# Reading a nanobody's interface with FliS, side chain by side chain

The surface this nanobody covers is a helical face of FliS, a flagellar secretion chaperone from Xanthomonadaceae. It mixes greasy side chains with charged and polar ones.

Target sequence: MTNRTKGTPIPVCEPDPHAQVALLLQGAVHRGHIAGRALQSKDAKGCARAVMSALRIIDTLHAALDPRAGEIANRLQYLYSYVALRMLEGHGSSDPVPIAEATQLLAEIASGWAAIPLEQRAGPAIAA

Starting nanobody: QVQLQESGGGSVQAGGSLRLSCVASGSIFSISSADWYRQAPGKQRELVAGILSSGFAIYGDFVKGRFTISRDNAKNTVYLQMDSLKPEDTAVYYCAAYIRLIDDTAGRYWGHGTQVTVSS

Structure prediction before any mutation:
Amino acid sequence: MTNRTKGTPIPVCEPDPHAQVALLLQGAVHRGHIAGRALQSKDAKGCARAVMSALRIIDTLHAALDPRAGEIANRLQYLYSYVALRMLEGHGSSDPVPIAEATQLLAEIASGWAAIPLEQRAGPAIAA
Amino acid sequence: QVQLQESGGGSVQAGGSLRLSCVASGSIFSISSADWYRQAPGKQRELVAGILSSGFAIYGDFVKGRFTISRDNAKNTVYLQMDSLKPEDTAVYYCAAYIRLIDDTAGRYWGHGTQVTVSS
């Protein structure tokens, strides 16, 4: 049984919103790990590219938040803000510790997102 | 190839206001994010504010609502409005940005800094 109940045929390339957010979160975690390793190896350009990529992903995740989802959206907005701040602080100071903290927070968000039961993914409370 | 130039610094009495500008020039395609740092003599550089491409703004804890970061993408300019200034805000303020160029290369760029002096 597909996740369709009625109506329109399956459109070509219509992505699952939950899977899209999951991929973005995984990509941001990956970029955080790359940035941390780049700092430890003194690869300034590699760190800059990875932080830039992570910030673009965070911006996309933030823009996709549904403000109607209430407390969950507010908490995610706060966490995304904190992650972005720590990424900037870590790169600006050449300090891998804030980047590692930001990366761990993203991984925790990603784990919580992946654990949402299928029936709750259809509800209006699901943030982007 | 890309340059960031700060302006708007200067001297002001406590309680006053200043507006810093950071203009990006060169073969710029987009500014992905931008931020302001400050560094007082003998102190560590600290993040003041950051702004993402969507306009989502981020502030260091010491700001406490006194500063506002904003951006004008059409002018490749980032602003820091600084209100209710205190003597402890005296520092050199630096603009930084993650910039993608027309040839799709990307990097982080720093300005030269602008002095802000707040007298009691």
């Amino acid at each position: 049984m597909t996740n369709r109940t009625k109506g329109t045929p399956i459109p070509v390339c219509e992505p699952d919103p939950h899977a899209q957010v999951a991929l973005l979160l995984q990509g941001a975690v990956h970029r955080g790990h790359i940035a941390g390793r780049a700092l430890q190896s003194k690869d300034a350009k590699g760190c800059a590219r990875a932080v830039m990529s992570a910030l673009r992903i965070i911006d996309t995740l933030h823009a996709a938040l549904d403000p109607r989802a209430g407390e969950i959206a507010n908490r995610l907005q706060y966490l995304y803000s904190y992650v972005a701040l720590r990424m900037l602080e870590g790169h600006g100071s050449s300090d891998p510790v804030p980047i590692a903290e930001a990366t761990q927070l993203l991984a925790e968000i990603a784990s919580g997102w992946a654990a949402i039961p299928l029936e709750q993914r259809a509800g209006p409370a699901i943030a982007a | 190839q890309v340059q960031l130039q700060e302006s708007g610094g200067g001297s002001v009495q406590a309680g006053g206001s200043l507006r810093l500008s950071c203009v990006a020039s060169g073969s710029i395609f987009s500014i992905s994010s931008a931020d302001w740092y400050r560094q007082a003599p003998g102190k560590q550089r600290e993040l003041v504010a950051g702004i993402l491409s969507s306009g989502f703004a981020i502030y260091g804890d010491f700001v406490k609502g006194r500063f506002t970061i904003s951006r004008d993408n059409a002018k490749n300019t980032v602003y820091l409005q600084m209100d209710s200034l205190k003597p402890e805000d005296t520092a050199v303020y630096y603009c930084a940005a993650y910039i993608r160029l027309i040839d799709d290369t990307a990097g982080r760029y720093w300005g030269h800094g602008t002095q802000v002096t707040v007298s009691s």

The complexes here are models, and every binding outcome is a prediction drawn from them. Numbering runs sequentially along each chain, without an antibody scheme. Each step changes the nanobody and is compared with the reference, the best design so far.

## Step 1: I28V and Y98F

Q: Do I to V at position 28 and Y to F at position 98 strengthen predicted binding?

A: No, it gets much weaker, and the model cannot place the binder reliably. In the reference, binder I28 in CDR1 has no stable contact. Y98 in CDR3 rests against target A48, V51, M52, L55, L88 and H91, and hydrogen-bonds to H91. Losing its hydroxyl may matter, but neither change is tested alone.

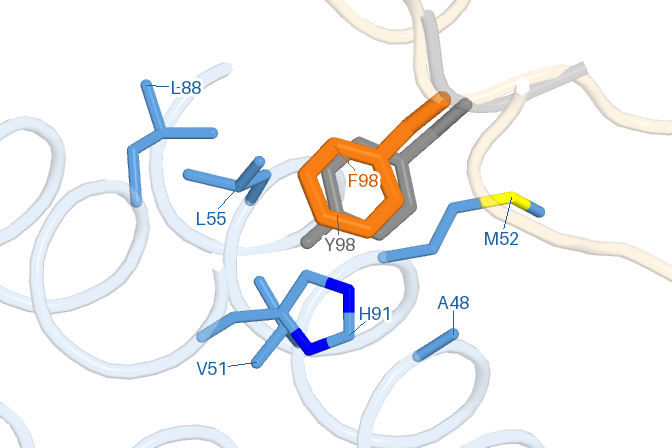
Y98F with target A48, V51, M52, L55, L88 and H91, with the old side chain in gray, the new in orange and the target's residues in blue. Throughout, dashed lines are the polar contacts of just the one model drawn; the discussion ignores those that don't recur across predictions.

## Step 2: S32E

Q: True or false: S to E at position 32 strengthens predicted binding.

A: True, it improves greatly. This CDR1 serine lay against target M52, whereas glutamate forms a salt bridge with target R56. The charge pairing probably outweighs binder Y98's lost contacts with target V51, L55 and L88. This becomes the reference.

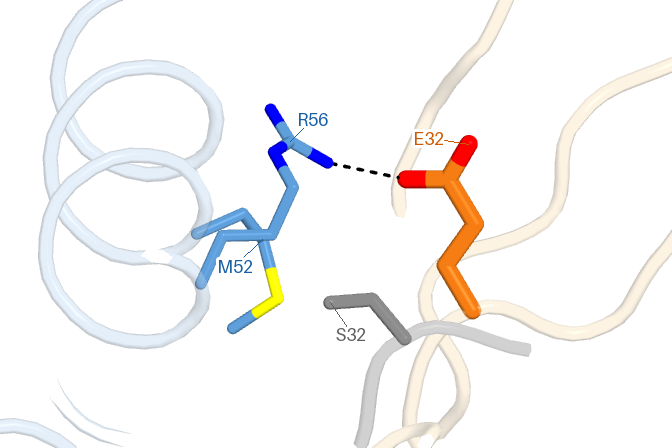
S32E with target M52 and R56.

## Step 3: S54K

Q: Is S to K at position 54 predicted to strengthen or weaken binding?

A: Predicted to weaken it. This CDR2 serine hydrogen-bonds to target D59 through both backbone and side chain. Lysine keeps only the backbone bond and leans on target D59 and T60, forming no salt bridge. Binder F56 gains contacts with target I58 and Y80, apparently too little compensation.

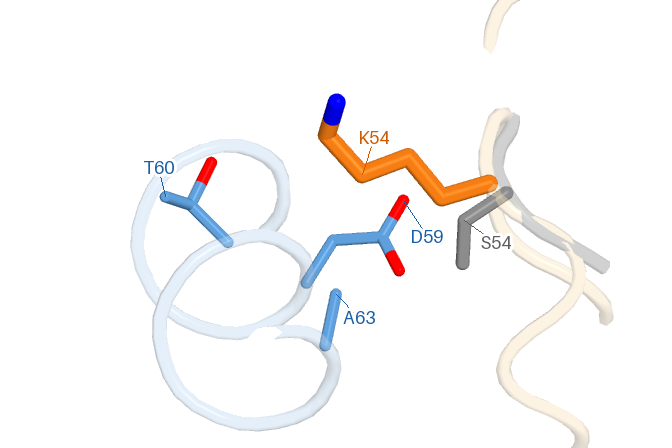
S54K with target D59, T60 and A63.

## Step 4: E32N and F56R

Q: Do E to N at position 32 and F to R at position 56 strengthen predicted binding?

A: No, it falls sharply, with no trustworthy pose. Asparagine lacks the charge that pairs with target R56, and arginine replaces a CDR2 ring lying against target H62 and S81. Either could be responsible.

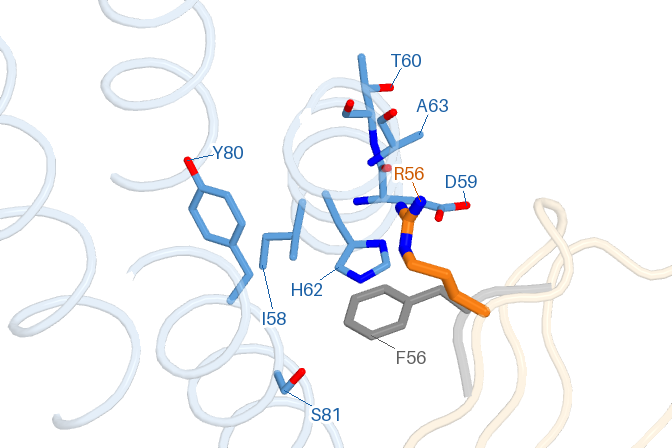
F56R, overlaid on the reference pose, with target D59, H62, Y80 and S81.

## Step 5: S30R and L101G

Q: True or false: S to R at position 30 with L to G at position 101 strengthens predicted binding.

A: True, it improves. Neither position, in CDR1 and CDR3 respectively, touches the target consistently before or after, so any effect is probably indirect. Binder E32, F56 and I58 gain contacts with target M52, Y80 and S81 respectively, while binder R108 loses its hydrogen bond to target H91. Both changes join E32 in the reference.

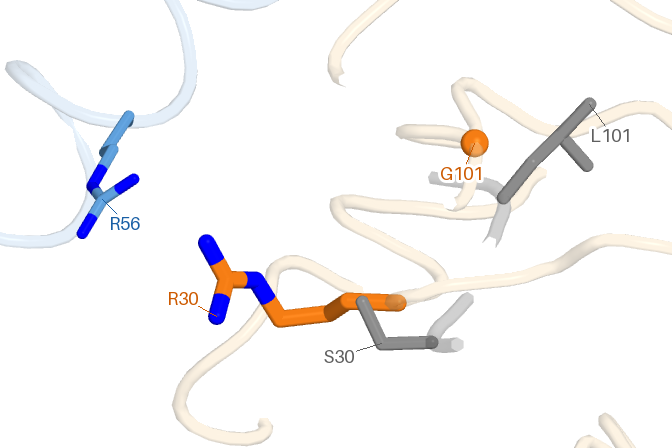
S30R and L101G with target R56.

## Step 6: E32S and S54N

Q: Is E to S at position 32 with S to N at position 54 predicted to strengthen or weaken binding?

A: Predicted to weaken it greatly, leaving the pose uncertain. The pair removes both the glutamate that bridges to target R56 and the hydroxyl that bonds to target D59. Their separate costs are unknown here.

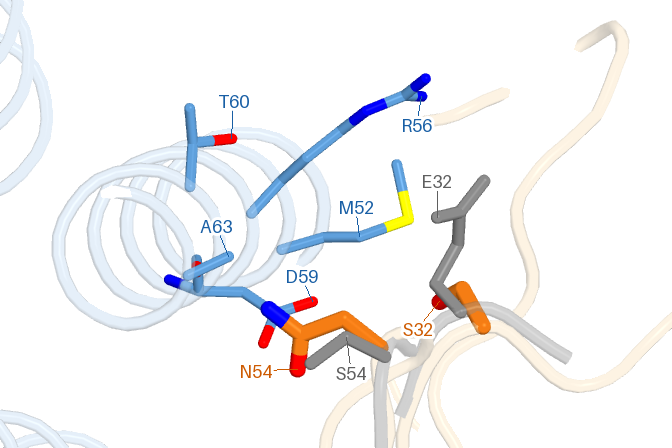
E32S and S54N, overlaid on the reference pose, with target M52, R56 and D59.

## Step 7: F56Q and G107W

Q: Do F to Q at position 56 and G to W at position 107 strengthen predicted binding?

A: No, it gets far weaker, and no dependable pose emerges. Glutamine gives up the ring that meets target H62, Y80 and S81. Tryptophan adds bulk in CDR3 where glycine only grazes target A48. Lost packing, crowding or both could explain it.

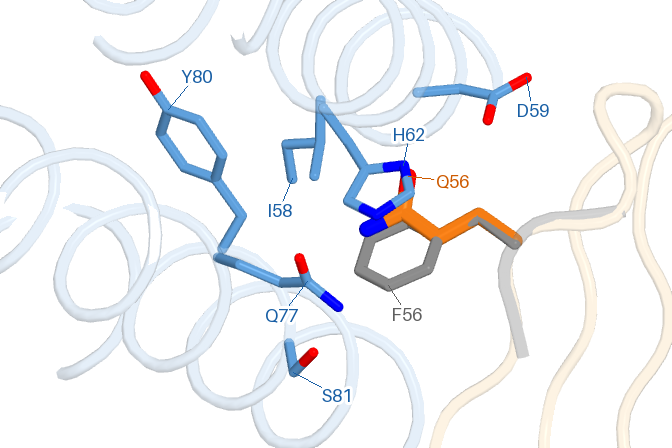
F56Q, overlaid on the reference pose, with target H62, Y80 and S81.

## Step 8: S53N

Q: True or false: S to N at position 53 strengthens predicted binding.

A: False; it is essentially unchanged. This CDR2 serine hydrogen-bonds to target D59, and the asparagine variant has a backbone hydrogen bond there instead. One link seems to substitute for the other. The reference keeps serine.

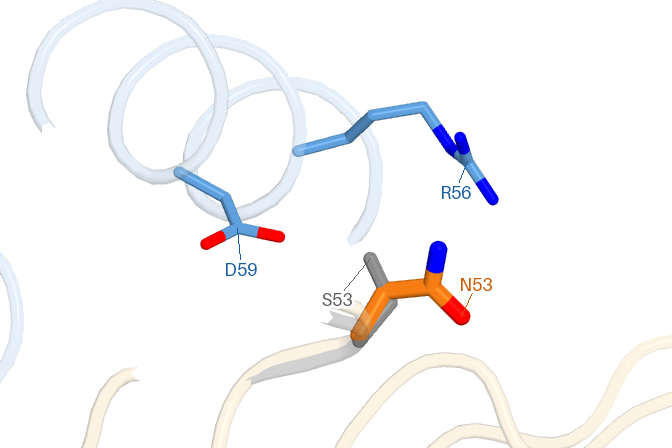
S53N with target R56 and D59.

## Step 9: G50I and I58M

Q: Is G to I at position 50 with I to M at position 58 predicted to strengthen or weaken binding?

A: Predicted to weaken it. In CDR2, glycine only brushes target L88, while the new isoleucine reaches L85 and L88. Methionine at 58 gives up those same leucines, keeping target S81 and A84. Binder F56 also trades target Y80 for Q77. The rearranged packing may simply fit less well.

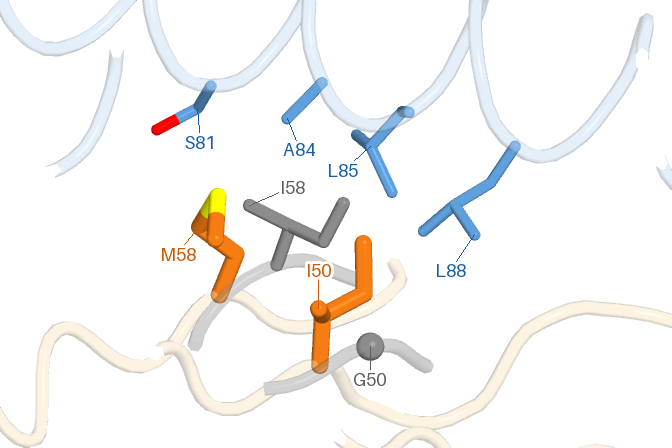
G50I and I58M with target S81, A84, L85 and L88.

## Step 10: Y98V

Q: Does Y to V at position 98 strengthen predicted binding?

A: No, it drops steeply, and the binder's placement becomes unreliable. In the current reference, tyrosine again spans target A48, V51, M52, L55, L88 and H91, hydrogen-bonding to H91. Valine is probably too short to cover that patch, and has no hydroxyl. This lone change shows how much rests on Y98.

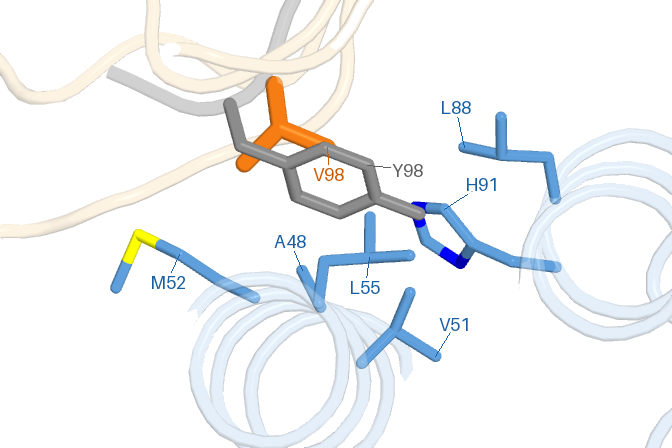
Y98V with target A48, V51, M52, L55, L88 and H91.

## Step 11: R30S and E32S

Q: True or false: R to S at position 30 with E to S at position 32 strengthens predicted binding.

A: False; it gets much weaker, without a credible pose. Both positions return to their starting serines. Binder R30 has no lasting contact, whereas E32 meets target M52 and R56. Step 2 makes the missing salt bridge the likelier cause, though position 30 may contribute.

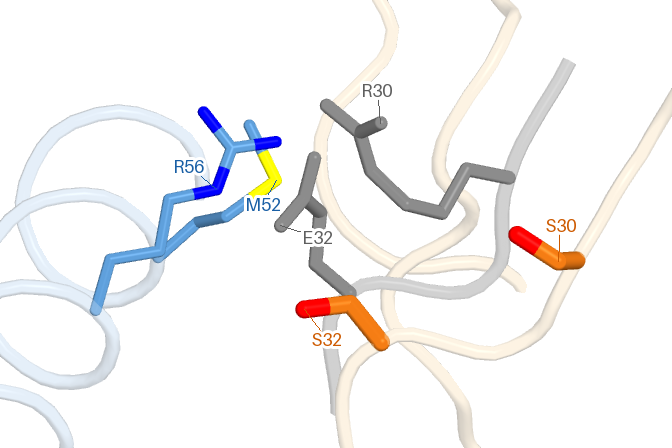
R30S and E32S with target M52 and R56.

## Step 12: G107S

Q: Is G to S at position 107 predicted to strengthen or weaken binding?

A: Neither; predicted binding stays about the same. Glycine skims target A48, and serine makes no persistent contact, so little seems to be at stake. The reference keeps glycine.

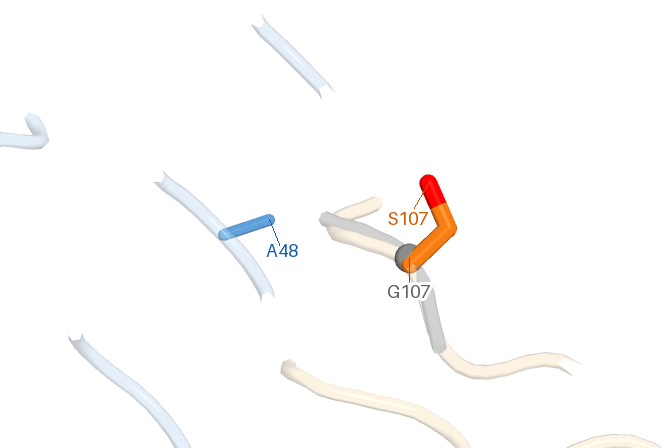
G107S with target A48.

## Step 13: R108I

Q: Does R to I at position 108 strengthen predicted binding?

A: No, it gets far weaker. This CDR3 arginine lies against target H91. Isoleucine touches A48 and M52 as well, but the pose shifts, and binder E32, F56 and Y98 lose target M52, Y80 and V51 respectively. The local gain appears to cost the wider fit.

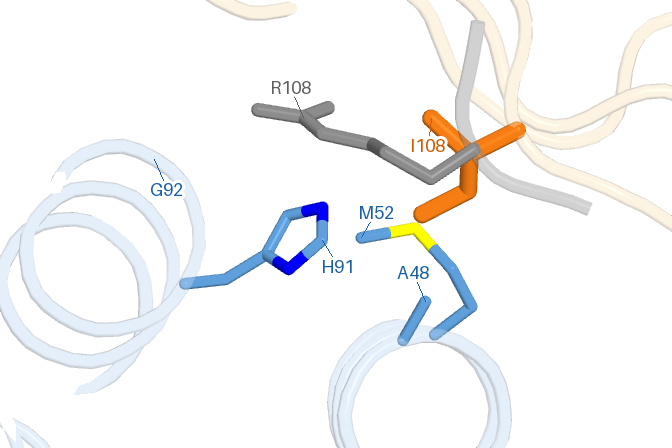
R108I with target A48, M52, H91 and G92.

## Step 14: F56L

Q: True or false: F to L at position 56 strengthens predicted binding.

A: False; it gets weaker. Leucine keeps target H62 but loses Y80 and S81. It is still hydrophobic, which suggests that the ring's breadth and shape matter here.

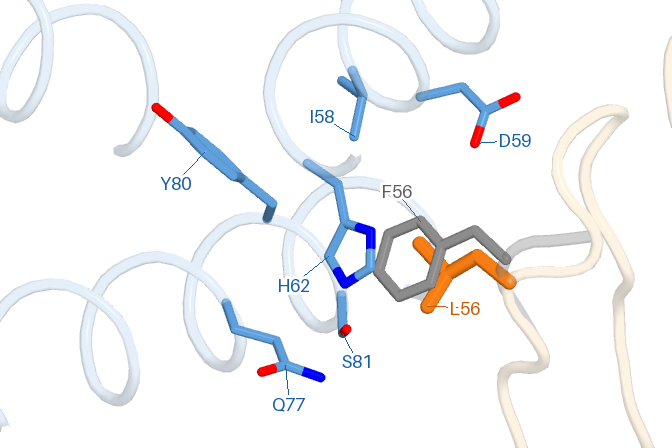
F56L with target H62, Y80 and S81.

## Step 15: R30E and Y98M

Q: Is R to E at position 30 with Y to M at position 98 predicted to strengthen or weaken binding?

A: Predicted to weaken it. Position 30 still makes no regular contact. Methionine retains only target M52 from tyrosine's broad patch, and the H91 hydrogen bond disappears. Binder D35, F56 and I58 also lose target L88, Y80 and S81 respectively. Thinner packing is a plausible cause, though the charge reversal could contribute.

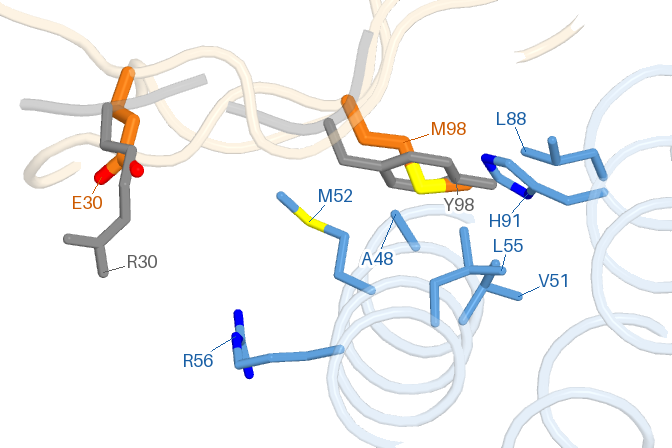
R30E and Y98M with target M52, R56, L88 and H91.

## Step 16: E32L and Y98A

Q: Do E to L at position 32 and Y to A at position 98 strengthen predicted binding?

A: No, it weakens severely, and the model finds no convincing pose. Leucine cannot form a salt bridge with target R56, and alanine offers just a methyl group to the patch around target M52 and H91. Both losses probably count.

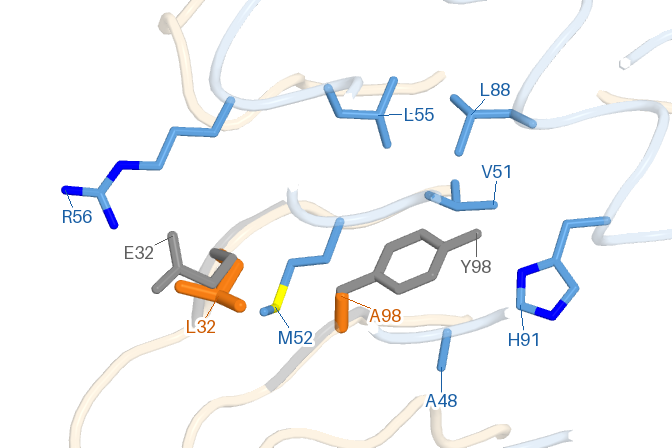
E32L and Y98A, overlaid on the reference pose, with target M52, R56, L88 and H91.

## The resulting design

The best design comes from step 5 and carries S30R, S32E and L101G. It has a confidently modelled interface and is predicted to bind far better than the start.

Final sequence: QVQLQESGGGSVQAGGSLRLSCVASGSIFRIESADWYRQAPGKQRELVAGILSSGFAIYGDFVKGRFTISRDNAKNTVYLQMDSLKPEDTAVYYCAAYIRGIDDTAGRYWGHGTQVTVSS

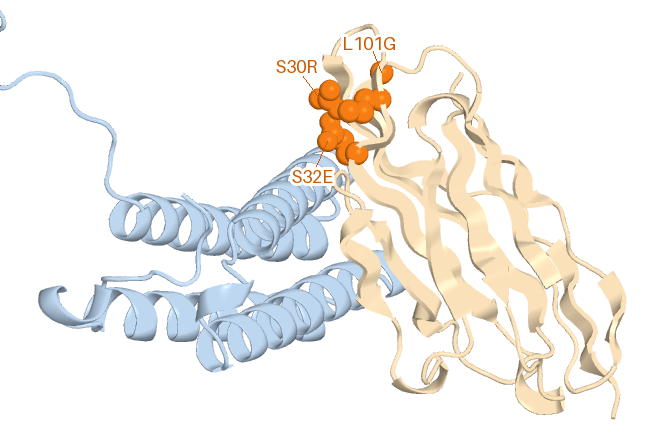
The final complex, with the target in pale blue, the binder in pale orange and side chains that differ from the start as orange spheres.

## What this target wants

The predictions favor glutamate at binder position 32, facing target R56, and tyrosine at 98, covering the greasy patch and hydrogen-bonding to target H91. They also favor phenylalanine at 56, against target H62, Y80 and S81. Target D59 suits hydrogen-bond donors: serine at binder position 54, and serine or asparagine at 53.

Around target L85 and L88, the favored design keeps binder G50 and I58, beside the untested framework contacts Y37 and L47. Binder R30 and G101 help as a pair, without direct contact.

The models argue against removing the charge at binder position 32, replacing the rings at 56 or 98, putting lysine at 54, or trading arginine at 108 for isoleucine. Extra local contacts offer no predicted benefit when the rest of the interface slips.